Substitutions in a nanobody against a DUF3293 domain-containing protein

The starting design was a 114-residue nanobody, modelled against the helices, strands and loops of a DUF3293 domain-containing protein from a Betaproteobacteria bacterium.

Target: MPLPPGLREAYEKADYVVFAYNADAPQIVFHVGEPNAALDELLDAQDVSTAAFVSPGNRHGRREGARANAESFLRMNSLLASTRYRRYAAEGRDPKGEWPAEAAVLVCGIPREEAEGLGRALEQNAIVFLERGRAPELVVLV

Starting nanobody: QVQLVESGGGLVQVGGSLRLSCVVSGSINRDNVTGWYRQAPGKRREMVADIFSDGYTNYAGSVKGRFTISRDNAKKTSYLQMNNVKPEDTGVYYCRLFDRGSYWGQGTQVTVSS

This is the structural model for those sequences.
Amino acid sequence: MPLPPGLREAYEKADYVVFAYNADAPQIVFHVGEPNAALDELLDAQDVSTAAFVSPGNRHGRREGARANAESFLRMNSLLASTRYRRYAAEGRDPKGEWPAEAAVLVCGIPREEAEGLGRALEQNAIVFLERGRAPELVVLV
Amino acid sequence: QVQLVESGGGLVQVGGSLRLSCVVSGSINRDNVTGWYRQAPGKRREMVADIFSDGYTNYAGSVKGRFTISRDNAKKTSYLQMNNVKPEDTGVYYCRLFDRGSYWGQGTQVTVSS
Repeated sequence: MPLPPGLREAYEKADYVVFAYNADAPQIVFHVGEPNAALDELLDAQDVSTAAFVSPGNRHGRREGARANAESFLRMNSLLASTRYRRYAAEGRDPKGEWPAEAAVLVCGIPREEAEGLGRALEQNAIVFLERGRAPELVVLV
Repeated sequence: QVQLVESGGGLVQVGGSLRLSCVVSGSINRDNVTGWYRQAPGKRREMVADIFSDGYTNYAGSVKGRFTISRDNAKKTSYLQMNNVKPEDTGVYYCRLFDRGSYWGQGTQVTVSS
């Protein structure tokens, strides 16, 4: 994989947070490679089997200016506005505190190929793809 | 310099209605998500509703059909219309803005009485 050294490890160690709505779980925190029952429950409640976590800013591995990141976020929402996929506000967090939290969206029901296309259109190195009953997968796009 | 100020909280009778408002001041990204969370004493803060800048909404199951979130992008304001309130709706309601991280208001108390 052509990811810079350390970047793959950072993506795999990140806290992935979805701002959940049910009364018993104000948020879902998940990790690459670790199955998560709350994610499975969210997917079941939406009657879907897949989702993608997409963060359009700081096209990973490079800090970008506020304008560039805002434009990437607007582009993502514009691409999603014509779809019926349910969306949840989300963020990626560095458990070490070395990087600020990055805004993201969890897109429910999106098929894998379409999620990869979304990530590539947003010039992302990777996305995190979710399937019901499976551990979250880091999908490298470069 | 981003600040969120909630208003509209107070005492409301079971089955009644209340409207909360959140005004955002300062410089923010145009494309953002704003929402309402609540916390009852001794419980975790939970999402009530949120709304994307393009009008897409999510609701907690416990409030769906009773509460309506809306926003006015020109006024940088979001609204939570609470109808048919129940005792379990009692708590501190917080406005949240999510654009490059998150910001919280200081909260407004809603108390549902019989």

All structures and effects here came from computational prediction, and real binding may differ. Residues are numbered sequentially along each chain, without an antibody numbering scheme.

The binder's CDR1 reached the target helix carrying Ala70, Phe73, Leu74 and Asn77. CDR2 lay along target Arg86, Arg87 and Tyr88, while CDR3 covered target Phe19 and strand residues including Ala89 and Ala103. The framework rested against target Tyr21 and Pro26. Each variant was made from, and compared with, the best design so far, called the working design.

1. The predicted effect of N32P on binding was neutral. Neither asparagine nor proline held a steady target contact at this CDR1 position. Binder Ser53 gained a hydrogen bond to target Asn77, while binder Asp31 lost its own and some packing disappeared, so the changes may have cancelled. The starting design was kept.

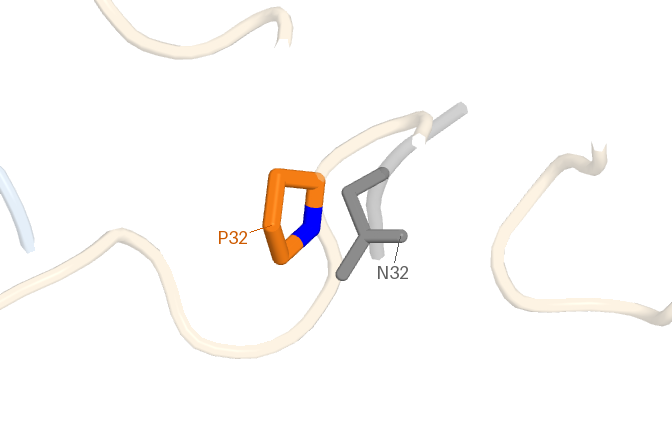
N32P, with the old side chain gray and the new one orange; target residues, blue in close-ups, are too distant to appear here. Only one of the repeated predictions is pictured each time, with dashes for its possible hydrogen bonds; the text counts only contacts that most of the models share.

2. With D54E on the binder, predicted affinity decreased. Asp54 in CDR2 had formed a salt bridge with target Arg87. Glutamate kept the charge, yet the variant could not be placed reliably, suggesting that its extra length fitted poorly.

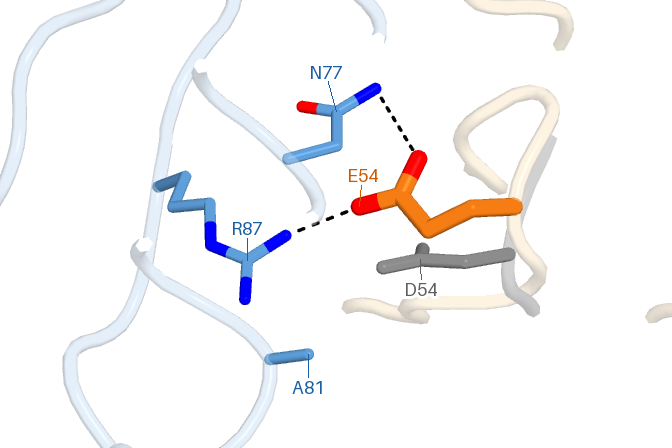
D54E with target Asn77, Ala81 and Arg87.

3. For F52D, the computed affinity showed a decline from the working design. Phe52 in CDR2 had rested against target Arg87 and Tyr88, and the variant had no dependable binding orientation. A negative charge, even near an arginine, apparently could not replace the ring's broad surface.

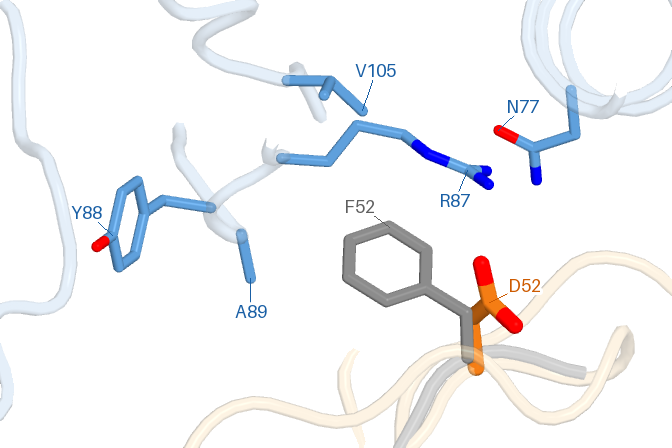
F52D overlaid on the earlier pose, with target Arg87, Tyr88, Ala89 and Val105.

4. N58Q seemed to diminish predicted affinity. Asn58 in CDR2 had hydrogen-bonded to target Arg86 and the backbone of Arg87, and touched Tyr88. Glutamine carries the same amide one carbon farther out, which may have spoiled that geometry, although the variant's placement was too uncertain to tell.

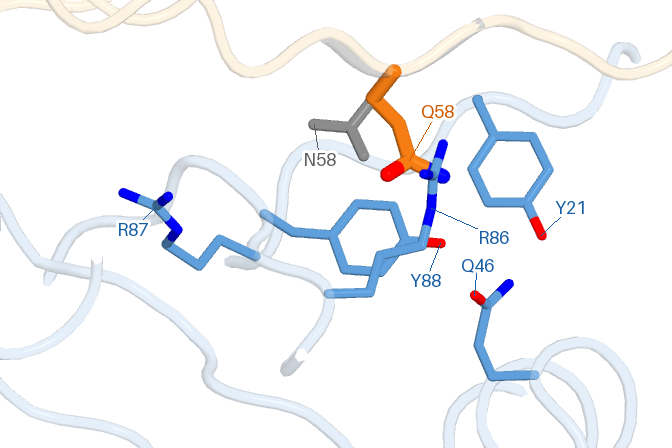
N58Q overlaid on the earlier pose, with target Arg86, Arg87 and Tyr88.

5. The modelled effect of V33I on binding was positive, and this variant became the working design. Isoleucine kept this CDR1 position against target Ala89, perhaps filling the space better. Binder Tyr37 and Glu46 picked up target Phe19 and Pro26, respectively, although binder Asp31 lost its hydrogen bond and Phe98 some of its packing.

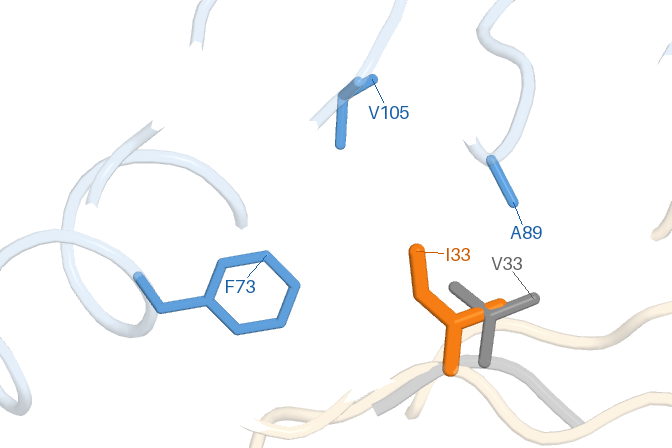
V33I with target Phe73, Ala89 and Val105.

6. With R100S, expected affinity increased, and the substitution was carried forward. This CDR3 position kept its backbone hydrogen bond to the backbone of target Ala103, and serine added contact with target Asn69. Binder Ile28 also reached target Arg67. A small, uncharged side chain may have let the loops settle against the helix.

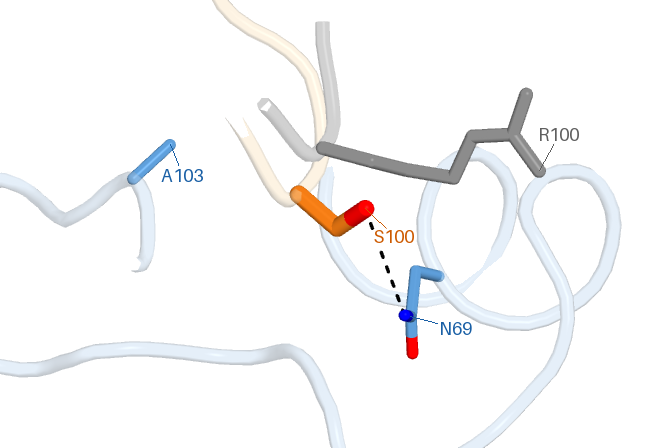
R100S with target Asn69 and Ala103.

7. For N29S+F52N+D99L, the prediction was a decline in affinity, and the nanobody sat differently. In CDR1, position 29 traded contact with target Ala70 for a hydrogen bond to Asn77. In CDR3, Leu99 lay against target Arg87 and Val105, whereas aspartate had grazed Phe73 and Ala103. Binder Asn52 only brushed target Arg86 and Arg87, where phenylalanine had covered Arg87, Tyr88 and Val105. Losing the ring was a plausible cause, but this variant did not isolate it.

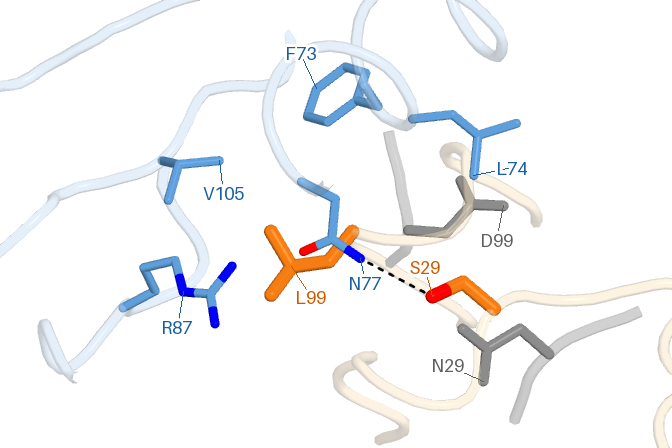
D99L and N29S, with the old binder overlaid on the new pose, near target Phe73, Asn77, Arg87 and Val105.

8. N29F+R30S+N32P seemed to enhance computed affinity, and all three CDR1 substitutions entered the working design. Binder Phe29 lost the asparagine's contact with target Ala70, and Ser30 grazed target Leu74, where arginine had made no lasting contact. Binder Asn32 had by now reached target Phe73; proline kept that contact, added Leu74 and hydrogen-bonded through its backbone to Asn77. CDR3 let go of target Ala103. Since N32P alone had been neutral in an earlier background, no single substitution could take the credit.

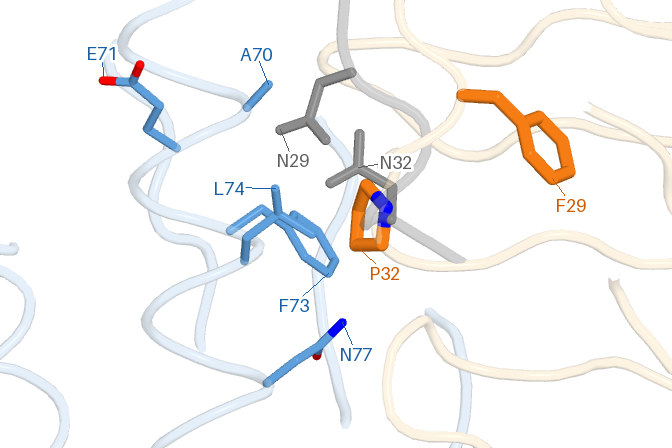
N32P and N29F with target Ala70, Phe73, Leu74 and Asn77.

9. The predicted effect of Y56D on binding was strongly negative. Tyr56 in CDR2 had lain against target Arg86 and Arg87 and hydrogen-bonded to the latter's backbone. Aspartate formed salt bridges with both arginines, but despite some gains elsewhere, binder Pro32 and Ser53 lost their hydrogen bonds to target Asn77. Charge pairing was apparently a poor exchange for the tyrosine's fit.

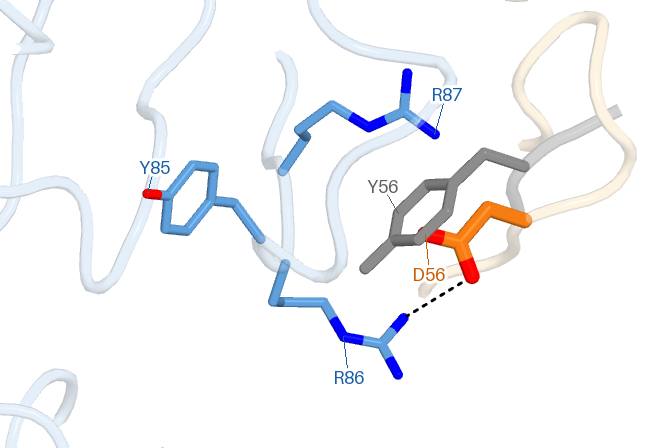
Y56D with target Tyr85, Arg86 and Arg87.

10. With D54V, modelled affinity decreased sharply. Binder Asp54 had touched target Ala81 and paired with Arg87. Valine leaned on target Asn77 instead, and binder Pro32 lost its hydrogen bond there. Together with D54E, this suggested that the position needed both a negative charge and a short reach.

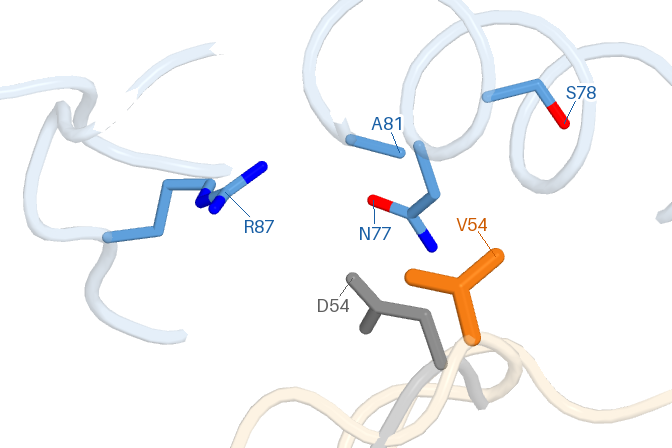
D54V with target Asn77, Ser78, Ala81 and Arg87.

11. For P32V, expected affinity declined from the working design. Proline's contacts with target Phe73, Leu74 and Asn77 disappeared, and valine found no steady partner, although binder Asp31 gained target Ala70 and Leu74. Proline restricts the backbone, and in this background it may have held CDR1 in a shape that suited the helix.

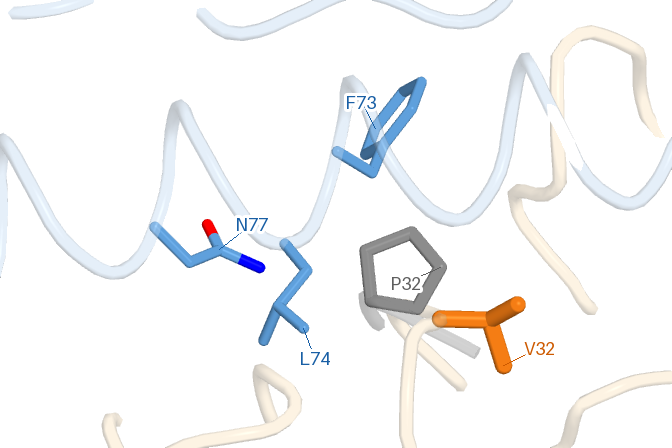
P32V with target Phe73, Leu74 and Asn77.

12. F52H seemed to diminish predicted affinity greatly. Phenylalanine had pressed against target Arg87, Tyr88 and Val105, whereas histidine only skimmed Arg87 and Val105. The nanobody shifted, losing the Pro32 hydrogen bond to target Asn77 and the Ile33 contact with target Phe73. A smaller, more polar ring appeared inadequate for this patch.

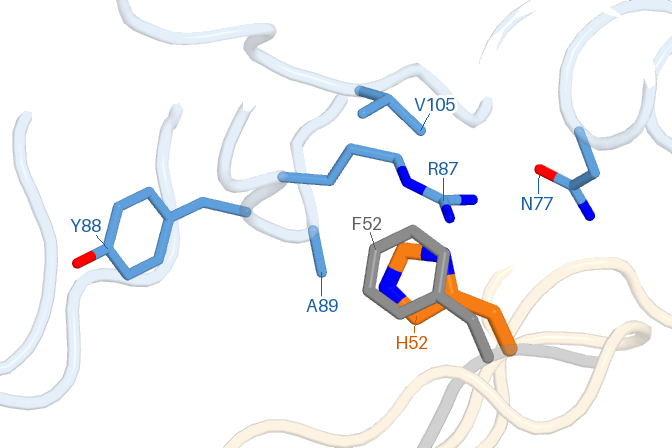
F52H with target Arg87, Tyr88, Ala89 and Val105.

13. The computed effect of R96L on binding was negative. Arg96 in CDR3 had touched target Phe19 and formed a salt bridge with Glu91, while lying near the like-charged Arg93. Leucine made no lasting contact, and binder Pro32 again lost its hydrogen bond. The arginine's favorable contacts probably outweighed any repulsion.

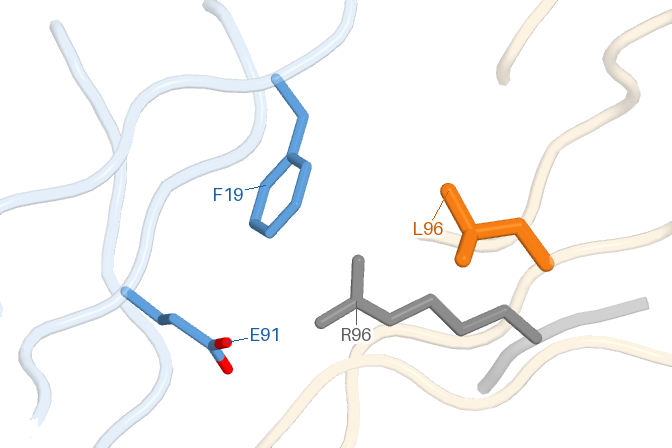
R96L with target Phe19 and Glu91.

14. With D31M, predicted affinity increased greatly, and this variant became the working design. Aspartate at this CDR1 position had scarcely reached target Leu74, and methionine had no steady contact, so local contacts did not explain the gain. In CDR3, Phe98 regained its contact with target Ala103 and Ser100 its backbone hydrogen bond there, suggesting an indirect effect.

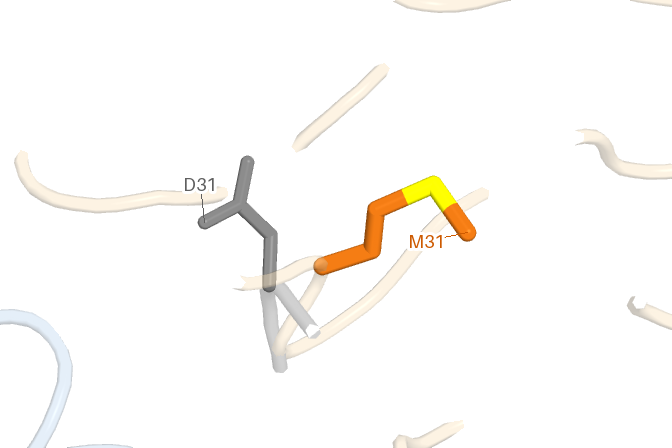
D31M, with no target residue near enough to be drawn.

15. For P32Y, the prediction was a steep decline in affinity. Tyrosine kept contact with target Phe73, but exchanged the backbone hydrogen bond to Asn77 for packing against Ala70 and a hydrogen bond to its backbone. Binder Ile33 and Phe98 lost target Phe73 and Ala103, respectively. As with valine, the loop may have missed proline's constraint.

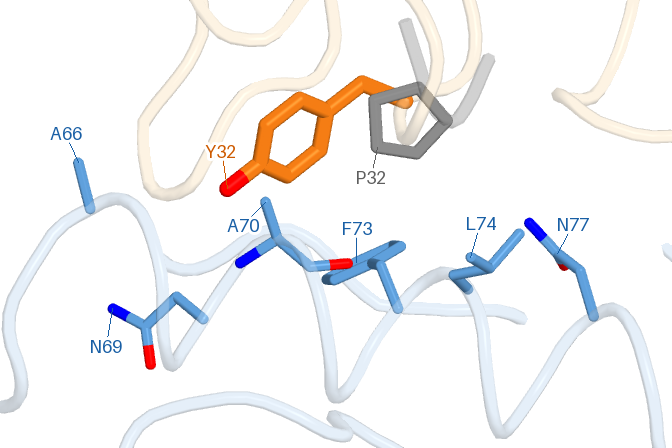
P32Y with target Ala70, Phe73, Leu74 and Asn77.

16. F52T seemed to diminish modelled affinity. Threonine made only glancing contact with target Asn77 and Arg87, in place of the ring's packing against Arg87, Tyr88 and Val105. Binder Asp54 gained contact with target Asn77, but that apparently did not make up for the lost nonpolar surface.

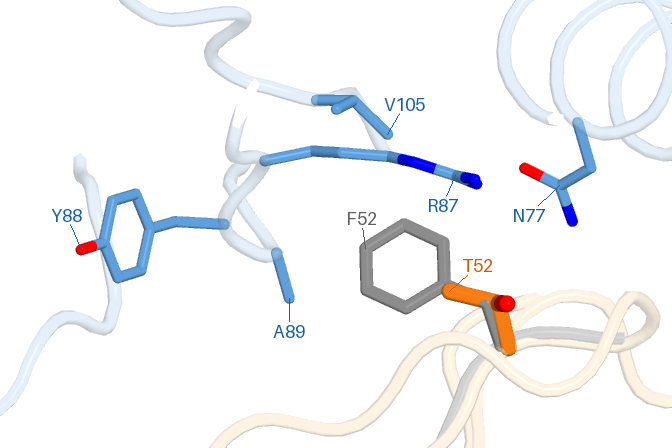
F52T with target Asn77, Arg87, Tyr88 and Val105.

The best design overall was variant 14, carrying N29F+R30S+D31M+N32P+V33I+R100S. It was predicted to bind far better than the start, and its interface was modelled with confidence.

Final nanobody: QVQLVESGGGLVQVGGSLRLSCVVSGSIFSMPITGWYRQAPGKRREMVADIFSDGYTNYAGSVKGRFTISRDNAKKTSYLQMNNVKPEDTGVYYCRLFDSGSYWGQGTQVTVSS

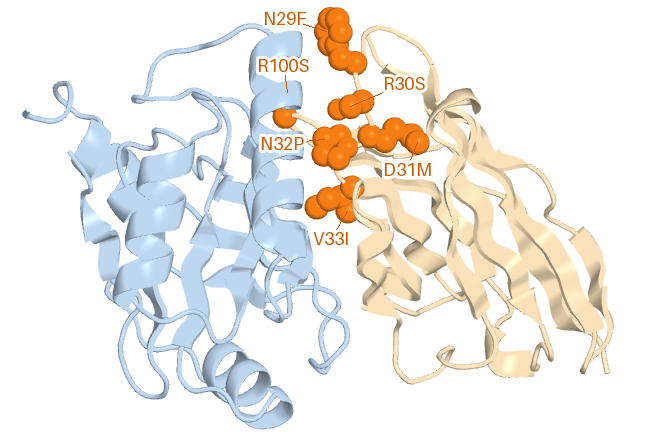
The final complex, with the target pale blue, the binder pale orange and the side chains that differ from the start as orange spheres.

Around target Arg86, Arg87 and Tyr88, the predictions favored the original CDR2: a large nonpolar ring at binder position 52, a short acid at 54, tyrosine at 56 and a short amide at 58. Against the helix bearing target Phe73 and Asn77, they favored isoleucine at binder position 33 and, in the remodelled CDR1, proline at 32, with methionine preferred to aspartate at 31 for reasons that stayed unclear. In CDR3, they favored Arg96 beside target Glu91 and a small serine at 100 near target Asn69 and Ala103. Binder Phe98 covered target Phe19, Ala89 and Ala103, though it was never varied.

The predictions argued against lengthening the short polar side chains at binder positions 54 and 58, replacing salt-bridging residues with nonpolar ones, or removing Pro32 once it was seated. They also disfavored trading the CDR2 aromatic rings for acids, however inviting the target's arginines looked.